# Nanobody substitutions against a Clostridium MarR family regulator

The nanobody covered a largely helical surface of a MarR family DNA-binding transcriptional regulator from Clostridium. The site ran along a helix rich in glutamate and lysine and extended onto nonpolar side chains from nearby helices and loops. All structures and binding effects described here were inferred by computation, not observed in experiments.

Target sequence: MREIEQNYGESLYGIFHQVIKLNFHRAHQLLEKIGLHPGQAHLLGVIGHEEGISQNQLAKVLNIKPATVTGMIKKLEKAGFIKRKVDEADQRVMRVYTTEIGKELSLELKSYYNGIKKECFKNFTEDELVIFRRLLMQMKSNLEEITNKNLDNCND

Starting nanobody sequence: EVQLVESGGGLVQPGRSLTLSCAASGFTSPFNVMGWYRQAPGKQRELVAAISDDDTLYADSVKGRFTISRDNAKNSIYLQMNSLRPEDTALYYCARFVLRTLDNPKQYWGQGTQVTVSS

Backbone model:
Amino acid sequence: MREIEQNYGESLYGIFHQVIKLNFHRAHQLLEKIGLHPGQAHLLGVIGHEEGISQNQLAKVLNIKPATVTGMIKKLEKAGFIKRKVDEADQRVMRVYTTEIGKELSLELKSYYNGIKKECFKNFTEDELVIFRRLLMQMKSNLEEITNKNLDNCND
Amino acid sequence: EVQLVESGGGLVQPGRSLTLSCAASGFTSPFNVMGWYRQAPGKQRELVAAISDDDTLYADSVKGRFTISRDNAKNSIYLQMNSLRPEDTALYYCARFVLRTLDNPKQYWGQGTQVTVSS
């Protein structure tokens, strides 16, 4: 275990980074079967959770540039999975909704995600999952603290 | 040839139950979502419930009253409809969504089975 920290690829942080890359690659493999990128799947999931979210709010939640969100939205709208509607109270605001077939796609994506979770945590014990969850929550909190201090300057 | 055949519709009194069935055949798609839609007179067709593997979703108007399930051995899905109301009166369609690429989504539909809830 200590030998892993002798270089970046074998250090704890290096291993964490590789796990992130492999997880994204696995999601990409599954989603290619239906022509989706993981980012599009995530965007659809956020819209499904908050129907009528504004396009600007969606960019903020996903922490990506508005132009990138617009491109993703256009592809999903053309395919019939989402629809956009001008807000009745403020016509400068564009609200985004899942369509009926968009809800069906979201359901299939949930099944893919559950499959990846099973693969990723295979051979973990219950005690290891409890400890691992606690450690990941601490990393998440540390990163959120630093990222939130700078978020308004980067995404505005 | 892909085929979806619904059955189980009928005339029932408010508060009663019905079970709809849909047998599917001829599908080889990797995308495995099936669902129930309904269309009341003068209204647009709406999603009622859908199922993918063990995950389900329901329209708000039917949550707690309707249960979708499937039997992979019979290649069928079911809709258990409890506590039926006059507002549930509609033509009910079985549907299967097929997606091989983002540019070519396709839905297949059955002929529909009528559910009428009336005194």
């Amino acid at each position: 275990m200590r030998e892993i920290e002798q270089n970046y690829g074998e250090s704890l942080y290096g291993i964490f980074h590789q796990v992130i890359k492999l997880n994204f690659h696995r999601a990409h493999q599954l989603l290619e079967k239906i022509g989706l990128h993981p980012g599009q799947a995530h965007l659809l999931g956020v819209i499904g959770h908050e129907e009528g979210i504004s396009q600007n709010q969606l960019a903020k939640v996903l922490n990506i540039k508005p132009a990138t969100v617009t491109g993703m939205i256009k592809k999903l709208e053309k395919a019939g999975f989402i629809k956009r509607k001008v807000d009745e109270a403020d016509q400068r605001v564009m609200r985004v909704y899942t369509t009926e077939i968009g809800k069906e796609l979201s359901l299939e994506l949930k099944s893919y995600y559950n499959g990846i979770k099973k693969e990723c945590f295979k051979n973990f014990t219950e005690d290891e999952l409890v400890i691992f969850r606690r450690l990941l929550m601490q990393m998440k909190s540390n990163l959120e603290e630093i990222t939130n201090k700078n978020l308004d300057n980067c995404n505005d | 040839e892909v085929q979806l055949v619904e059955s189980g519709g009928g005339l029932v009194q408010p508060g009663r139950s019905l079970t709809l069935s849909c047998a599917a055949s001829g599908f080889t798609s990797p995308f495995n979502v099936m669902g129930w839609y309904r269309q009341a007179p003068g209204k647009q067709r709406e999603l009622v419930a859908a199922i993918s593997d063990d995950d389900t979703l329901y329209a708000d108007s039917v949550k707690g009253r309707f249960t979708i399930s499937r039997d992979n051995a019979k290649n069928s899905i079911y809709l258990q409809m409890n506590s039926l109301r006059p507002e549930d009166t509609a033509l009910y369609y079985c549907a299967r969504f097929v997606l091989r690429t983002l540019d070519n989504p396709k839905q297949y539909w059955g002929q529909g089975t009528q559910v009428t809830v009336s005194s």

Residues are numbered sequentially along each chain, not by an antibody scheme. Each round compared one nanobody substitution with the template, the best design up to that point.

## 1. N32Q

The CDR1 substitution N32Q scored below the template. Binder N32 had only grazed target E108, and the variant could not be placed reliably on the target. So slight a contact did not explain why a longer amide was unfavorable.

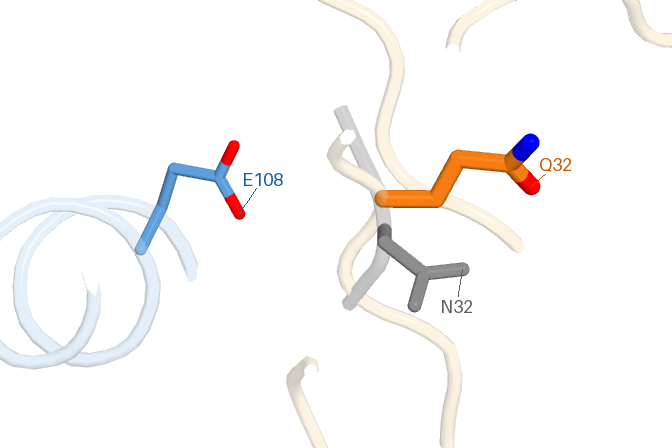
N32Q beside target E108, with the old side chain in gray, the new one in orange and the target in blue. These views use one predicted model apiece and draw its polar contacts as dashes; some don't hold up in repeat predictions, and the text doesn't count them.

## 2. L57R

Predicted affinity was far lower with L57R in CDR2. The leucine had rested against target K103 and L107, whereas the variant had no dependable binding geometry. Arginine may have given up nonpolar packing while bringing a positive charge close to the lysine.

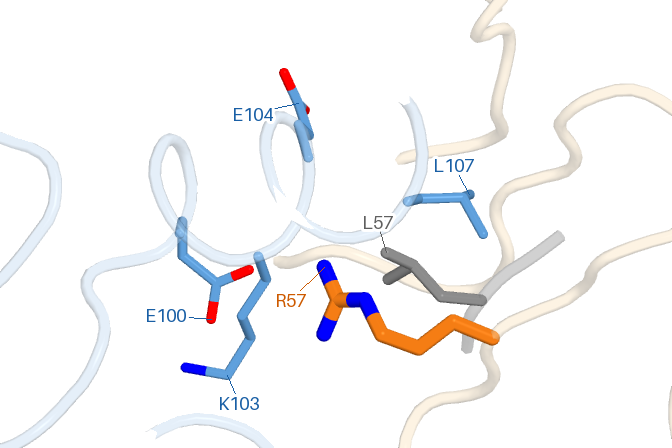
L57R with target E100, K103, E104 and L107.

## 3. P105D

In CDR3, P105D was predicted to diminish binding. Binder P105 had lain against the aromatic ring of target F81. The variant's placement was uncertain, but a carboxylate would be expected to suit that ring poorly.

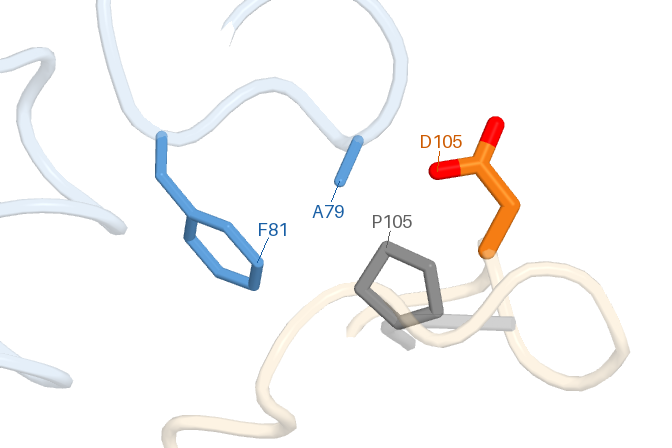
P105D laid onto the template's pose, near target A79 and F81.

## 4. P105T

The P105T variant was predicted to bind worse than the template. No reliable model showed what replaced the proline's contact with target F81. Because threonine is neutral, the result suggested that proline's ring or its backbone restraint mattered, beyond simply avoiding a charge.

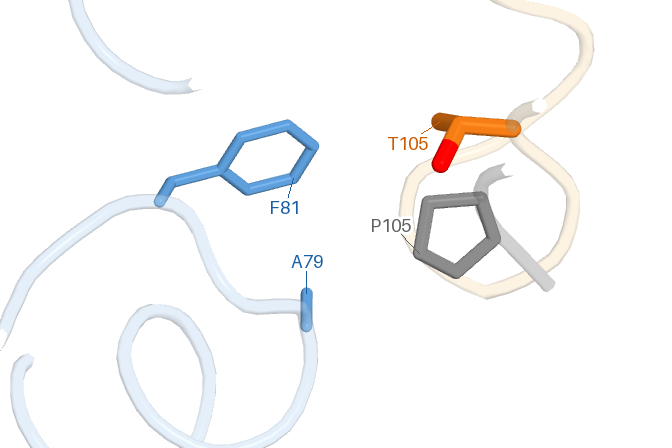
P105T with target A79 and F81.

## 5. L99F

L99F, in CDR3, scored far below the template. The leucine had nestled against target I34 and F81, and the variant gave no convincing complex. Phenylalanine is also nonpolar, so its larger, rigid ring was the likelier problem.

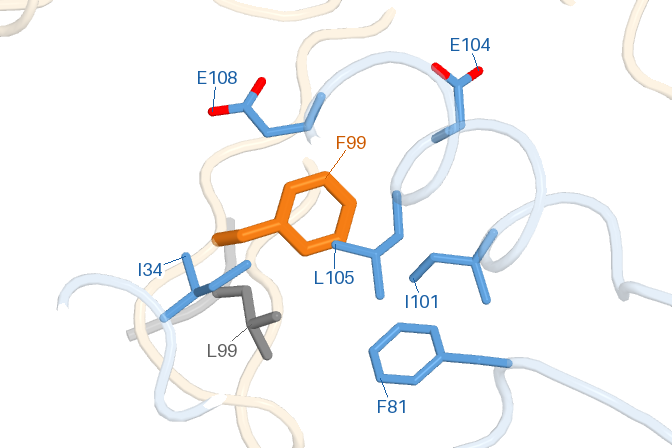
L99F among target I34, F81, I101, E104, L105 and E108.

## 6. T101E

The CDR3 substitution T101E was predicted to diminish binding greatly. Binder T101 had made only glancing contact with target I34, and the variant's position was unresolved. A charge near that nonpolar residue may have been costly, although the contacts did not account for so large a loss.

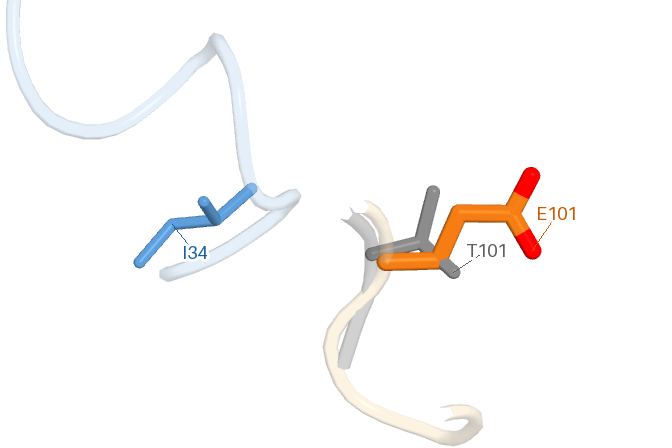
T101E beside target I34.

## 7. I51W

With I51W in CDR2, the nanobody was predicted to bind far worse. Binder I51 had scarcely reached target L107, and no trustworthy arrangement emerged for the variant. This position usually faces into the nanobody fold, where a bulky tryptophan might distort CDR2.

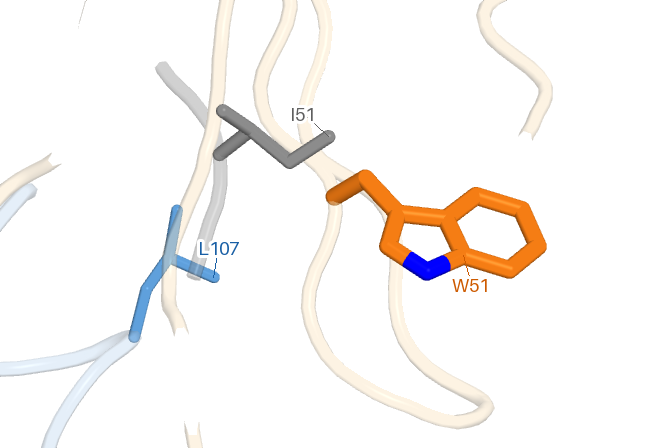
I51W beside target L107.

## 8. F97G

Predicted affinity was much lower after F97G in CDR3. The phenylalanine had pressed against target F81 and I101, and the glycine variant could not be positioned with confidence. Removing the side chain probably left a gap and loosened the base of the loop.

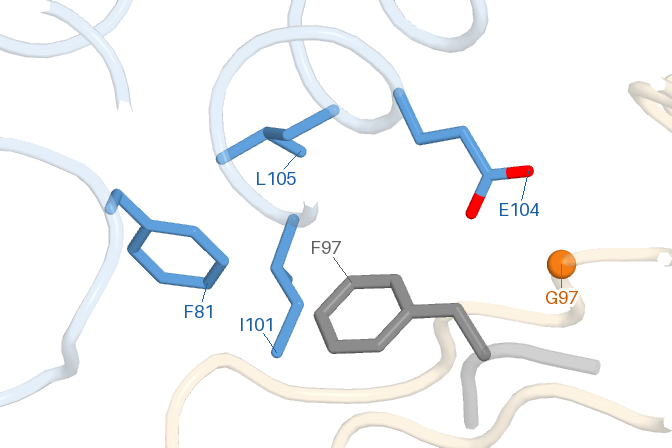
F97G with target F81, I101, E104 and L105.

## 9. F97L

F97L scored above the template and was carried forward. Where phenylalanine had packed against target F81 and I101, leucine only brushed those residues and target E104. Added contact therefore did not explain the gain. A smaller side chain that remained nonpolar may have let the surrounding interface settle more comfortably.

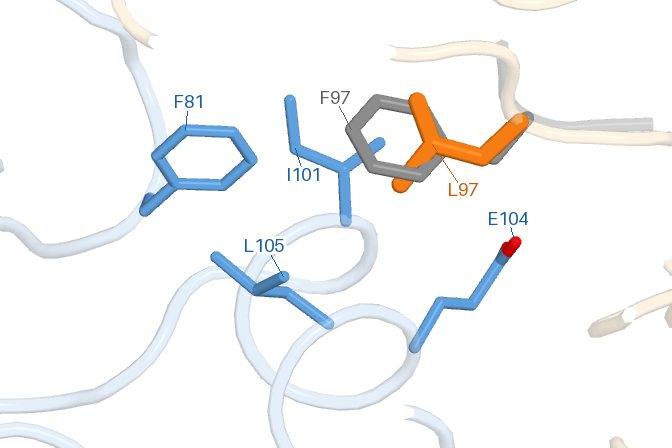
F97L with target F81, I101, E104 and L105.

## 10. S52P

The CDR2 variant S52P was predicted to bind much worse. Binder S52 had sat against target L107, and the variant lacked a credible bound arrangement. Proline removes both the hydroxyl and the backbone amide hydrogen and restricts the backbone, any of which could have disturbed this loop.

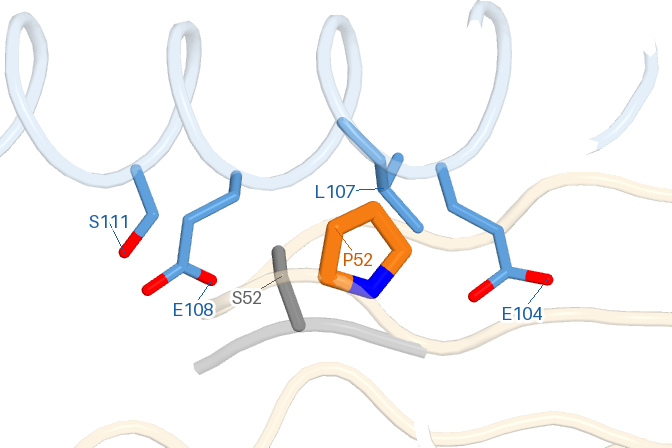
S52P laid onto the template's pose, near target E104, L107, E108 and S111.

## 11. L102T

L102T in CDR3 scored far below the template. The leucine had engaged target L36, K75, L76, A79 and F81, whereas threonine held no consistent contact. Binder L97 gained packing against target I101, evidently without compensating. Threonine was probably too short and polar for this mostly hydrophobic patch.

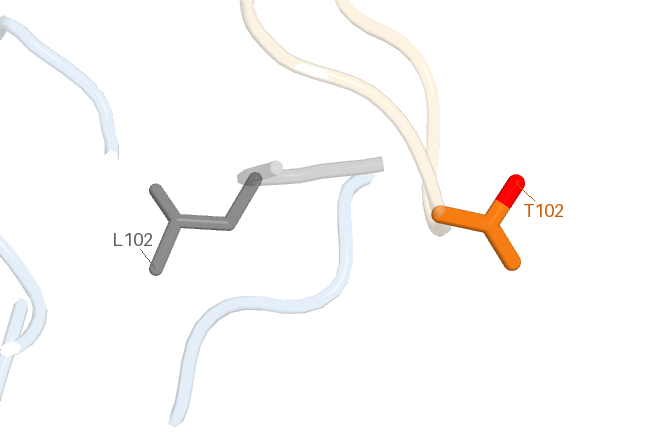
L102T with the old binder laid onto the new pose and no target residue close enough to be drawn.

## 12. L57Y

L57Y was predicted to boost binding and joined F97L in the template. Leucine had contacted target K103 and L107, while tyrosine lay against K103, whose long aliphatic stem can suit an aromatic ring.

Nearby, binder S52 gained a hydrogen bond to target E108 and a backbone hydrogen bond with target S111, and binder D53 came against S111. Binder V33 lost its packing on target E108. The benefit may thus have come partly from a reseating of CDR2 along the helix.

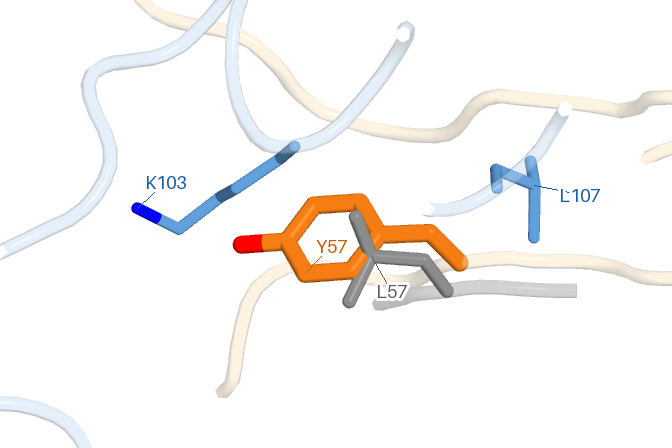
L57Y with target K103 and L107.

## 13. L99V

Predicted affinity was about the same with L99V, and the template kept leucine. Valine preserved the packing against target I34 and F81, suggesting that a smaller aliphatic group sufficed. Binder S52 lost its hydrogen bonds with target E108 and S111, and binder D53 its contact with S111, at no evident net cost.

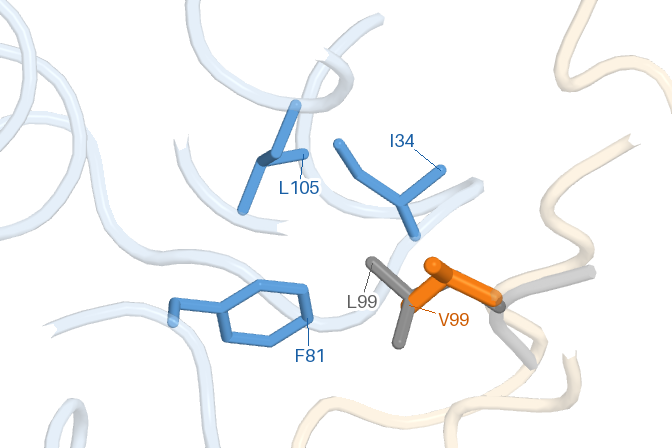
L99V with target I34, F81 and L105.

## 14. L97T

L97T was predicted to diminish binding sharply. In the current template, binder L97 rested on target I101, but the threonine variant could not be placed reliably. Together with the glycine and phenylalanine results, this suggested that the position needed nonpolar bulk, best supplied at about the size of leucine.

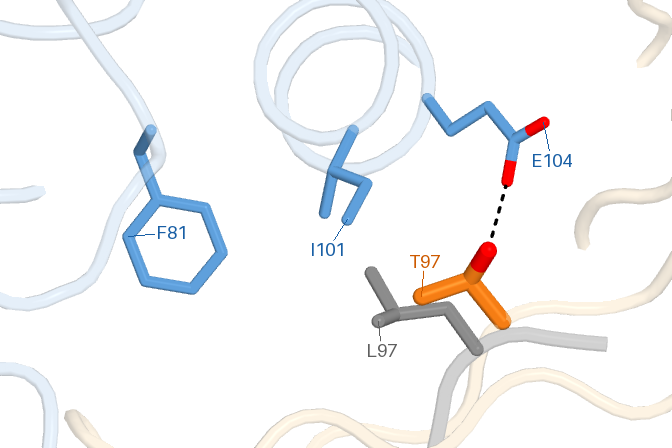
L97T with target F81, I101 and E104.

## 15. F31I

Predicted affinity was higher with F31I in CDR1, which was added to the template. Phenylalanine had contacted target I34, L105 and E108, and isoleucine retained I34 and E108. Binder L97 now reached target L105, while binder V33 gained packing and a backbone hydrogen bond with target E108. The more compact side chain may have allowed the CDR1 backbone to approach the helix.

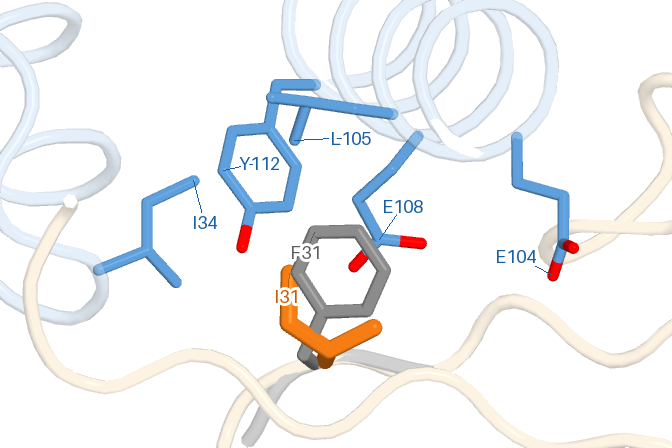
F31I among target I34, E104, L105, E108 and Y112.

## 16. R100T

R100T in CDR3 scored about level with the template and was not retained. Both arginine and threonine merely skimmed target K33, I34 and G35, consistent with a peripheral side chain that contributed little. Binder D55 lost its packing against target S111 without an apparent penalty.

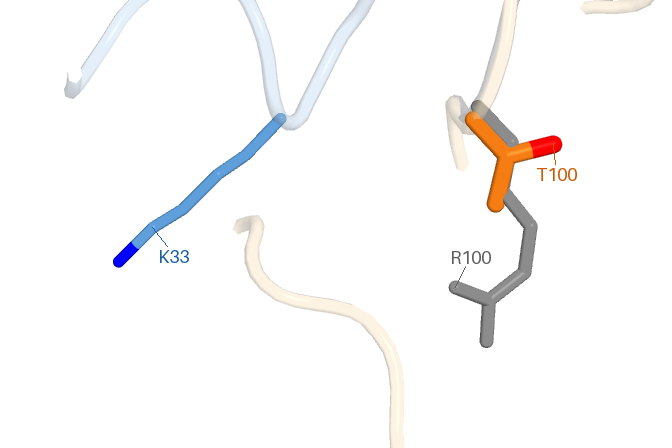
R100T beside target K33.

## 17. I51V

The I51V variant was predicted to bind about as well as the template, so isoleucine stayed. Either residue made only marginal contact with target L107. Unlike tryptophan, valine is compact and β-branched, and it probably supported CDR2 much as isoleucine did.

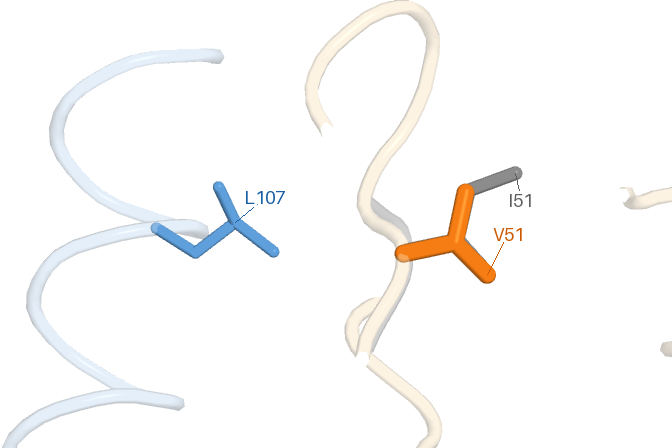
I51V beside target L107.

## 18. P105D

Applied to the template carrying F31I, L57Y and F97L, P105D scored far below it and was discarded. The proline had again rested on target F81, and the variant again had no reliable placement. A charge beside the ring and a looser loop remained plausible causes, though the contacts did not explain why the loss exceeded that in round 3.

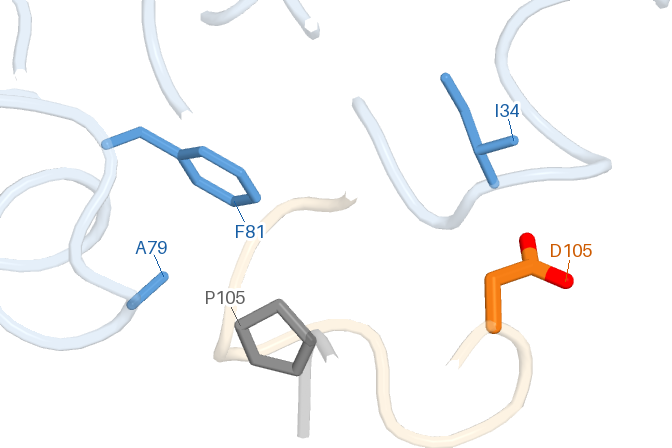
P105D laid onto the template's pose, near target I34, A79 and F81.

## The final design

The best design combined F31I, L57Y and F97L and was predicted to bind far better than the starting nanobody. Its interface was modelled with moderate confidence.

Final nanobody sequence: EVQLVESGGGLVQPGRSLTLSCAASGFTSPINVMGWYRQAPGKQRELVAAISDDDTYYADSVKGRFTISRDNAKNSIYLQMNSLRPEDTALYYCARLVLRTLDNPKQYWGQGTQVTVSS

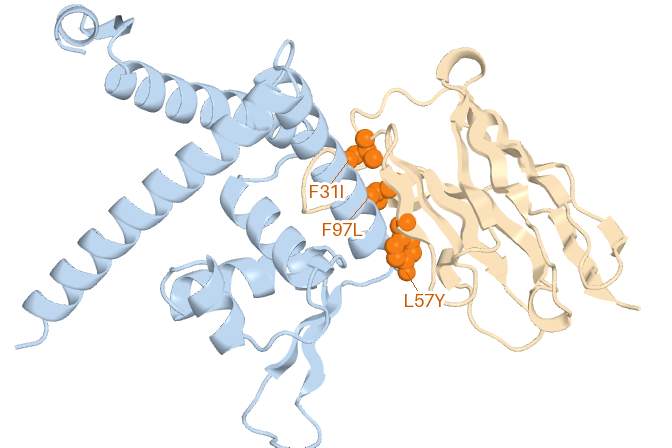
The whole final complex, with the target in pale blue, the binder in pale orange and the side chains that differ from the start as orange spheres.

## What the predictions favored

On the target's hydrophobic patch, the predictions favored nonpolar CDR3 side chains of moderate size. Binder L102 covered target L36, L76, A79 and F81, binder L99 met target I34, F81 and L105, and binder P105 lay on target F81. Leucine was the best residue tried at binder position 97, and leucine or valine served at 99. In neighboring CDR1, isoleucine was preferred to phenylalanine at 31.

Along the charged helix, the favored design combined packing with hydrogen bonds. Binder Y57 lay against target K103 and L107 in the final model. Target E108 formed hydrogen bonds with binder S52 and the backbone of N32 and V33, while target S111 and N114 bonded with binder D55. Binder Y37 and Q107 bonded with target E104, and binder L47 with target E100. Of these hydrogen-bonding positions only 32 and 52 were varied, and the original asparagine and serine were preferred.

The predictions disfavored small or polar replacements for binder L97, L102 and P105, larger aromatics at 51 and 99, proline at 52, glutamine at 32, arginine at 57 and glutamate at 101. Valine at 51 and threonine at 100 were tolerated without benefit. Overall, they favored aliphatic side chains that filled the hydrophobic patch without crowding it, a tyrosine against the target's K103, and CDR1 and CDR2 close enough to hydrogen-bond with the helix.